The surface that this nanobody covers on the MoaD/ThiS family protein of an Actinomycetes bacterium is mostly helical and rich in charge. Acidic side chains cluster at one end, beside a short loop, while arginines lie toward the other. All structures and binding outcomes described here are computational predictions of the interface, untested by experiment.

Target sequence: MRILLFASLREIAGTDALESSAVSVGDLIEELTARLGPEFARILRAGAIVVNGSTAGPDQALSPDDEVGLLPPVSGGAGMRPSPRALFPHDASRKE

Starting nanobody sequence: QVQLVETGGGLVQAGGSLRLSCAASGNISSAYHMGWYRQAPGKQRELVAAILSRGRTIYADSVQGRFTISRDNAKNAVYLQMNSLTPEDTAVYFCNAGYRDPDDPGGVIDYWGQGTQVTVSS

Modelled complex:
Amino acid sequence: MRILLFASLREIAGTDALESSAVSVGDLIEELTARLGPEFARILRAGAIVVNGSTAGPDQALSPDDEVGLLPPVSGGAGMRPSPRALFPHDASRKE
Amino acid sequence: QVQLVETGGGLVQAGGSLRLSCAASGNISSAYHMGWYRQAPGKQRELVAAILSRGRTIYADSVQGRFTISRDNAKNAVYLQMNSLTPEDTAVYFCNAGYRDPDDPGGVIDYWGQGTQVTVSS
């Protein structure tokens, strides 16, 4: 499945997308910690994980067709986390 | 504290095979993940292979199908079988073990070996 990276997570990873065969959100977090290191993992832990437009916890199962977005935490002040809809422009229409 | 010692590196001709071993002084059965990383001169350290806590293995695209990671909890060791080696595999290979940090929920404490040189000649 495709993993979309945003903001500081994109910068640390050096790419805006990754591929993964993780079977759950928790399994994905372990994989990305190994691939991208502890700074990435710390920022991801403080942020949010979105699966097919909805915030997901570690027990959420993943399938090959899922789209996953990784959001860093909202910085204090004016920052806001992007909405789940903004993470997956037009991709959901192809699965109908 | 965990100490990791890599062995099995050396010089090999292209197309050859090596098996790296990583002996741990601490209990690796409680590790959050175990992995092999490599660093070539002038490059950043990169993941080669890892075993995650539930046993799923992951590999860098460049080694998929050629390298196999395994672990033996009874011997407290992790292995990397490297087949079909090419000069691009030349690097220092490091063993890694990550453990959950009891003082930082969700945090991981990583331990690293000193590395073993692998050199693949054309």

Numbering runs sequentially along each chain and follows no antibody scheme. In the starting model, the binder's CDR2 covers the acidic cluster. Its L52 lies against target E30 and E31, S53 hydrogen-bonds to E30 through backbone and side chain, and I58 rests on E31 and R35. Binder R56 forms salt bridges with target D27 and E31, hydrogen-bonds to S21 and touches A22. From the framework, Y37 hydrogen-bonds to the backbone of target A34, and L47 meets R35. Each variant is made from the incumbent, the best design so far, and compared with it.

## Variant 1: A50D and I58R

Predicted binding by this double CDR2 variant trails far behind that of the incumbent. Binder A50 originally grazes target A34, while I58 lies against E31 and R35. Placing charges at these nonpolar positions may be costly, but the variant has no reliable pose, and neither mutation can be blamed alone.

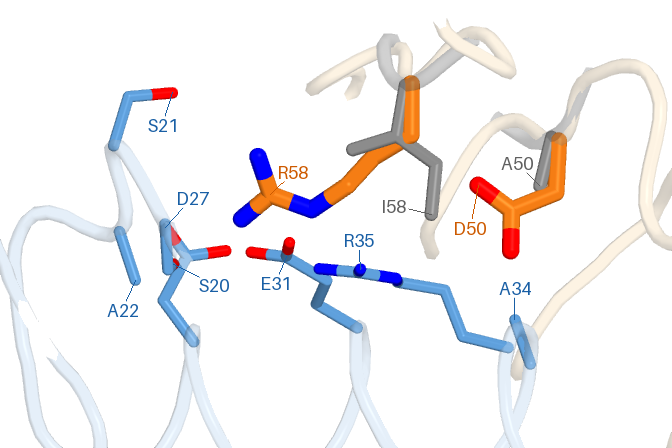
A50D and I58R overlaid on the earlier pose near target E31, A34 and R35, with old side chains gray, new ones orange and target residues blue. Each close-up shows one of several predicted models, with close polar atoms joined by dashes; the discussion ignores those that don't recur across predictions.

## Variant 2: L52F

The modelled interaction between the target and the L52F variant suffers severely. The CDR2 leucine fits against target E30 and E31, whereas phenylalanine yields no convincing complex. Both are hydrophobic, so the ring's bulk or shape is the likely difficulty.

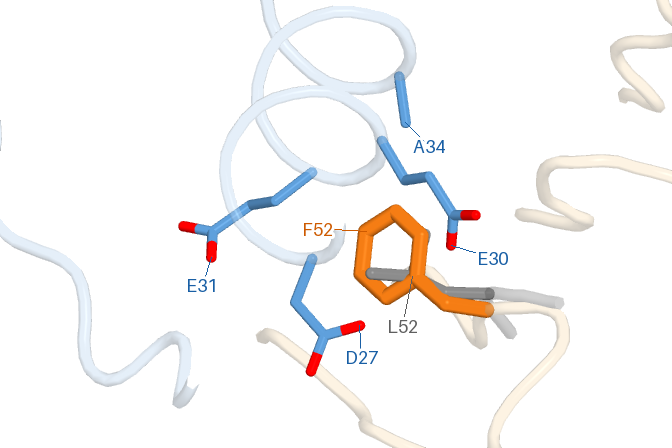
L52F beside target D27, E30, E31 and A34.

## Variant 3: G98A

Following G98A in CDR3, the nanobody is predicted to bind more strongly. Neither residue touches the target steadily. Elsewhere, binder H33 gains contact with target A34, and binder D104 loses its salt bridge to R45. Alanine restricts backbone freedom, so it may act indirectly by shaping the loop. This variant becomes the incumbent.

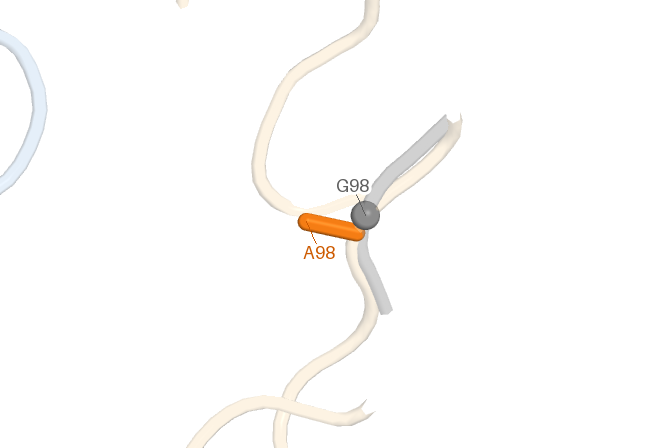
G98A, with no target residue near enough to be drawn.

## Variant 4: Y32L

Computed binding by the Y32L variant far surpasses that of the incumbent. The CDR1 tyrosine rests on target E30, while leucine only brushes E30 and R45. The gains appear in CDR3, where D104 pairs with target R42 and V108 meets T33. However, binder G106 loses its backbone hydrogen bond to target R45, and binder R100 comes close to that same positive residue. Removing the ring may let CDR3 settle more favorably overall. Y32L is carried forward.

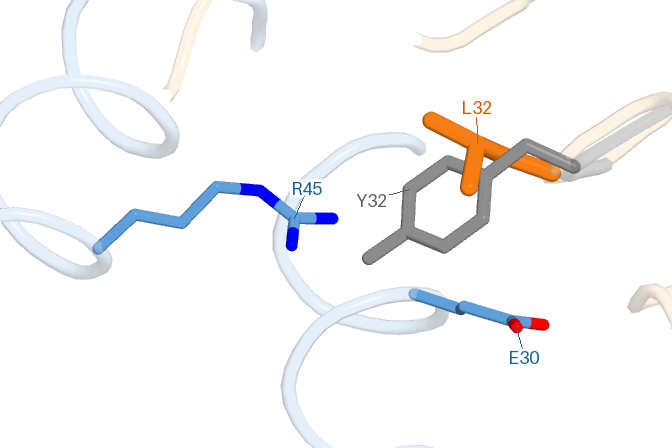
Y32L near target E30 and R45, with the old binder overlaid on the new pose.

## Variant 5: S53F and R56P

With S53F and R56P in CDR2, the predicted interaction deteriorates sharply, and no dependable pose emerges. Phenylalanine lacks the hydroxyl that S53 offers target E30. Proline cannot reproduce the salt bridges from R56 to target D27 and E31, and it also constrains the backbone. Either mutation could account for the loss.

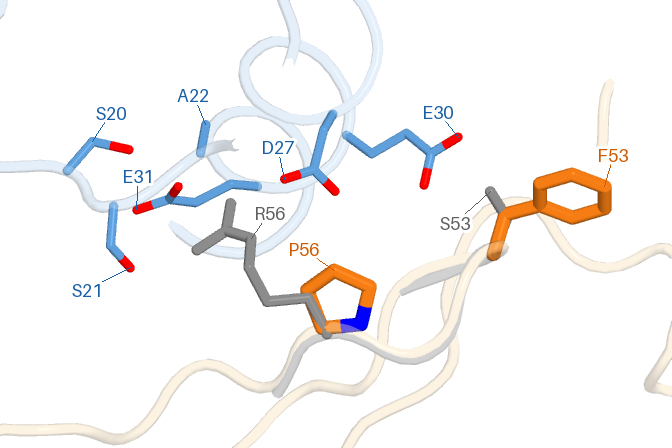
S53F and R56P overlaid on the earlier pose near target S21, D27, E30 and E31.

## Variant 6: G106R

After G106R, the nanobody is expected to bind about as strongly as before. The CDR3 glycine skims target A41, R42 and R45, while arginine lies against R45 and A46. Repulsion between like charges may offset the added contact. The incumbent keeps its glycine.

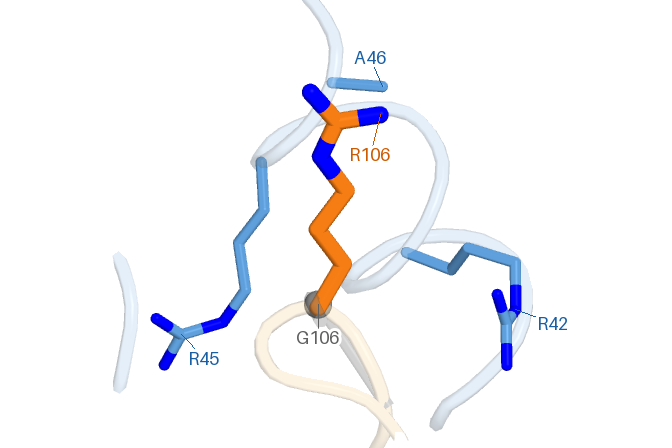
G106R beside target R42, R45 and A46.

## Variant 7: I58L and R100D

Predicted binding by the variant carrying I58L and R100D exceeds that of the incumbent. In CDR3, aspartate replaces a positive charge near target R45 and forms a salt bridge with it. In CDR2, leucine keeps the contact with target E31 but gives up R35. Turning repulsion into attraction is the more evident explanation, although neither mutation is tested alone. Both enter the incumbent.

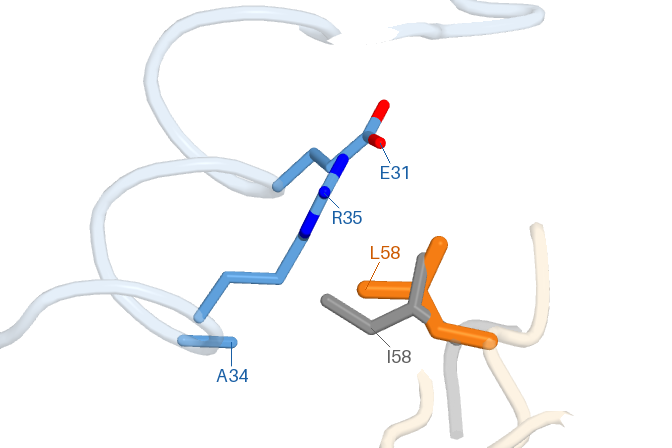
I58L beside target E31, A34 and R35.

## Variant 8: L52I and Y111T

The computed interaction suffers with L52I and Y111T. Isoleucine in CDR2 retains contact with target E30 but loses E31, and binder R56 loses its hydrogen bond to S21. Position 111 in CDR3 has no steady contact before or after. Branching nearer the backbone at 52 may disturb the fit, though an indirect effect of Y111T remains possible.

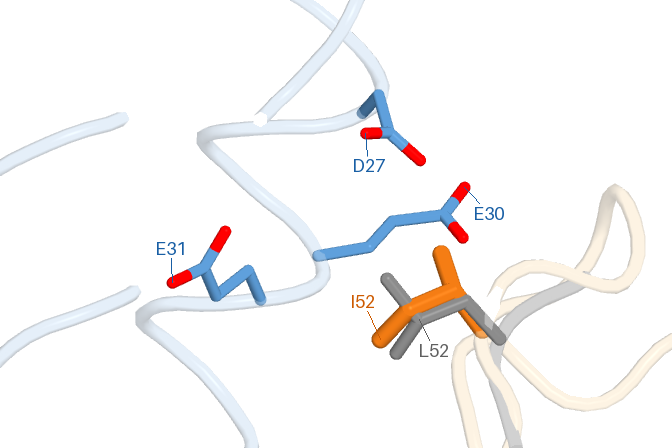
L52I beside target D27, E30 and E31.

## Variant 9: S53E and L58Q

Following S53E and L58Q in CDR2, the nanobody is predicted to bind much more weakly. No trustworthy pose results. Glutamate would put a negative charge where serine hydrogen-bonds to target E30, and glutamine would make the side chain against E31 polar. Repulsion is a plausible cause, but the mutations' effects cannot be separated.

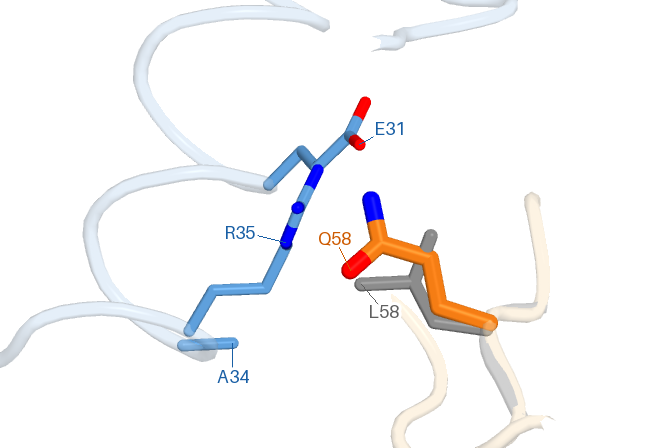
L58Q overlaid on the earlier pose near target E31, A34 and R35.

## Variant 10: D104S

Modelled binding by the D104S variant resembles that of the incumbent. The CDR3 aspartate forms a salt bridge with target R42, whereas serine makes no steady contact. The bridge appears dispensable, perhaps because its attraction only just repays the cost of displacing water from the charges. The incumbent is unchanged.

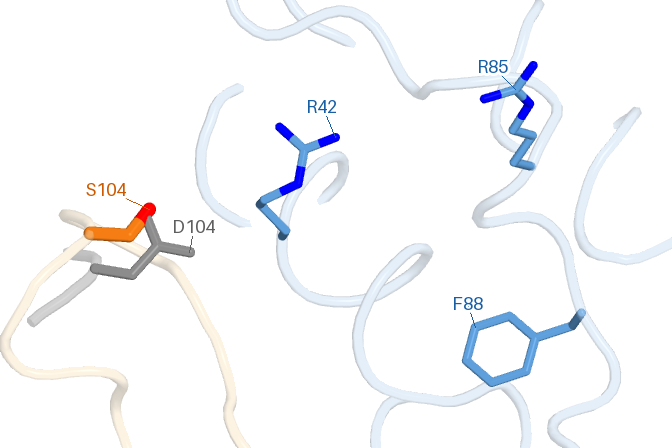
D104S with target R42, R85 and F88.

## Variant 11: R56K and D101W

The predicted interaction suffers greatly with R56K and D101W. Lysine keeps the positive charge in CDR2 but only grazes target S21, A22 and D27, losing arginine's salt bridges and hydrogen bond. Binder L52 gains contact with D27, while position 101 in CDR3 has no steady contact in either form. The lost arginine is the likelier cause, though tryptophan may contribute.

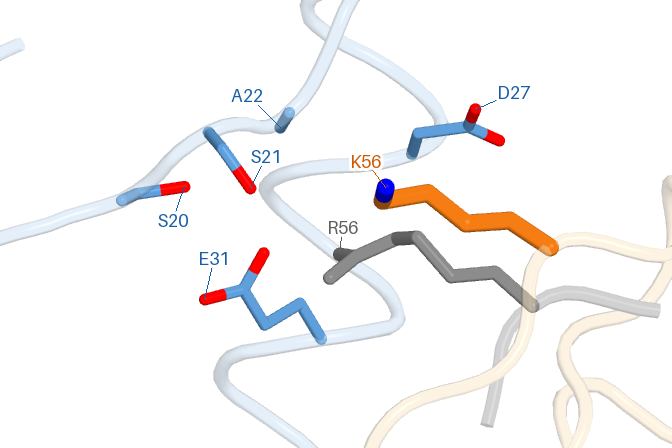
R56K beside target S21, A22, D27 and E31.

## Variant 12: R56K and L58M

With R56K and L58M, the nanobody is expected to bind far more weakly. Methionine keeps leucine's contact with target E31 and adds R35, while binder L47 and L52 gain contacts with A34 and D27, respectively. Lysine again loses the polar network. This recurrence suggests that the site needs arginine's broad guanidinium group, which can engage several partners at once.

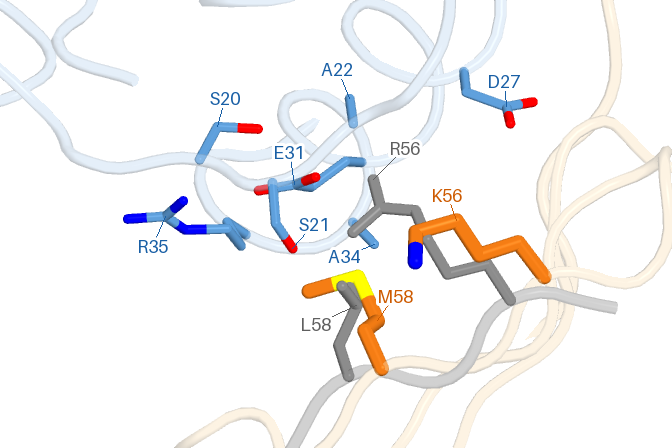
R56K and L58M near target S21, D27, E31 and R35.

## Variant 13: D101H and G107D

Computed binding by this double CDR3 variant roughly matches that of the incumbent. Position 101 still has no steady partner. Where glycine skims target R42 and R45, D107 forms a salt bridge with R42, but the pose shifts and binder D104 loses its own bridge there. The exchange appears to bring no net gain, and neither mutation is kept.

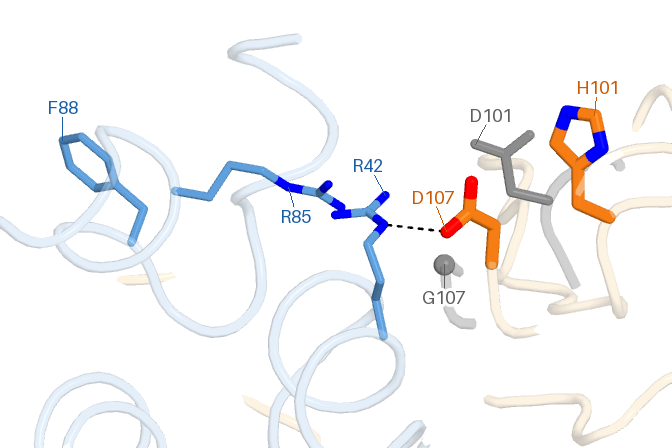
D101H and G107D with target R42, R85 and F88.

## Variant 14: V108E

The modelled interaction between the target and the V108E variant is badly weakened. The CDR3 valine sits against target T33 and P38, and glutamate leaves no credible pose. This largely nonpolar patch probably cannot compensate a carboxylate for the water it would shed.

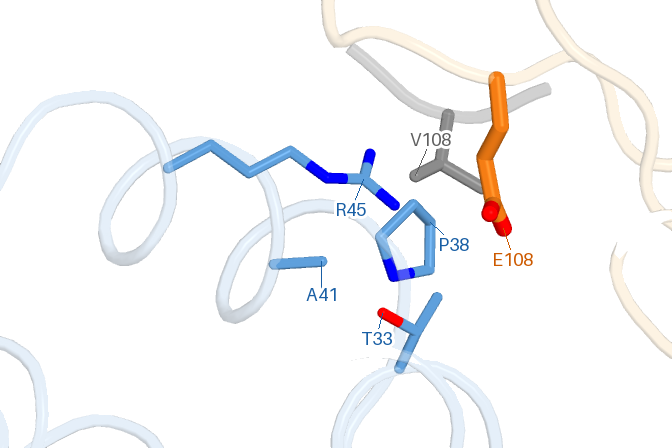
V108E near target T33, P38, A41 and R45.

## Variant 15: G107V

Following G107V, the nanobody is predicted to bind about as well as before. Glycine lightly touches target R42 and R45, and valine only brushes R42. This CDR3 position seems to tolerate bulk without profiting from it, and the incumbent stands.

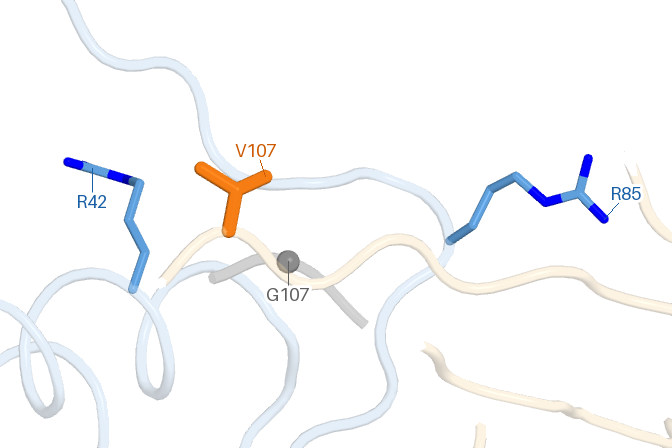
G107V near target R42 and R85.

## Variant 16: R56H

Predicted binding by the R56H variant trails that of the incumbent. In a shifted pose, histidine touches and hydrogen-bonds to target D27 but loses arginine's links to S21, A22 and E31. Binder L47 gains contact with target A34, and L52 with D27. The shorter, mostly neutral side chain appears to replace only part of arginine's role in CDR2.

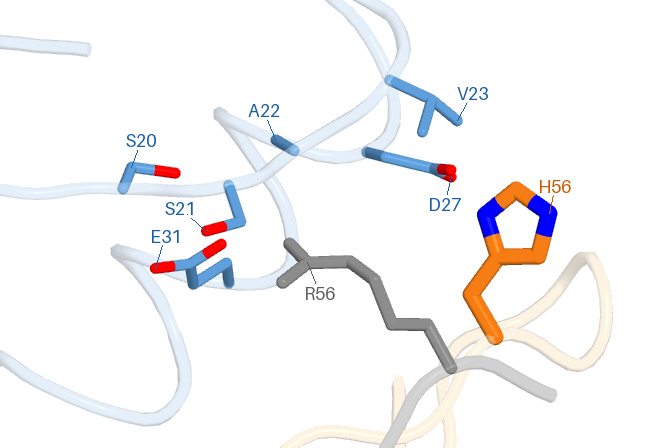
R56H beside target S21, A22, D27 and E31.

## Variant 17: R56Y

The computed interaction suffers heavily with R56Y, and no reliable pose is found. Tyrosine can donate a hydrogen bond, but it cannot form arginine's salt bridges with target D27 and E31. Its larger ring may also fit less readily than histidine's.

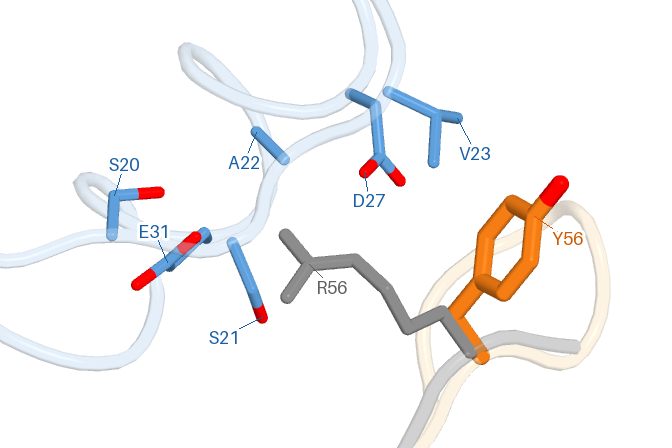
R56Y overlaid on the earlier pose near target S21, A22, D27 and E31.

## What the target favors

The best design is variant 7, which carries Y32L, I58L, G98A and R100D. Its interface is modelled with confidence, and its predicted binding is far better than that of the starting nanobody.

Final sequence: QVQLVETGGGLVQAGGSLRLSCAASGNISSALHMGWYRQAPGKQRELVAAILSRGRTLYADSVQGRFTISRDNAKNAVYLQMNSLTPEDTAVYFCNAAYDDPDDPGGVIDYWGQGTQVTVSS

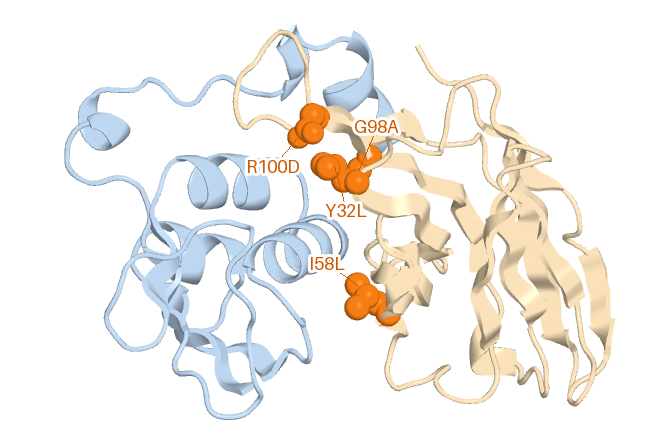
The final complex, with the target pale blue, the binder pale orange and side chains that differ from the start as orange spheres.

The predictions favor a CDR2 closely matched to the target's acidic cluster. That means arginine at 56 to span S21, D27 and E31, a small hydrogen-bonding serine at 53 for E30, leucine at 52 and an aliphatic residue at 58. The evidence for 53 and 58 comes only from paired mutations. Binder H33, Y37 and L47 add contacts along target T33 to R35, though no variant tests them.

Elsewhere, the models prefer leucine over tyrosine at binder position 32 and alanine over glycine at 98, probably for indirect reasons. They favor nonpolar valine at 108 against target T33 and P38 and, less certainly, an acidic residue at 100 facing R45. The mutations tried at binder positions 104, 106 and 107 make little difference, even when a salt bridge is lost or exchanged.

The predictions argue against replacing binder R56, even with lysine, against an aromatic ring at 52 and against a negative charge at 108. Charges introduced at 50, 53 or 58 also accompany large predicted losses.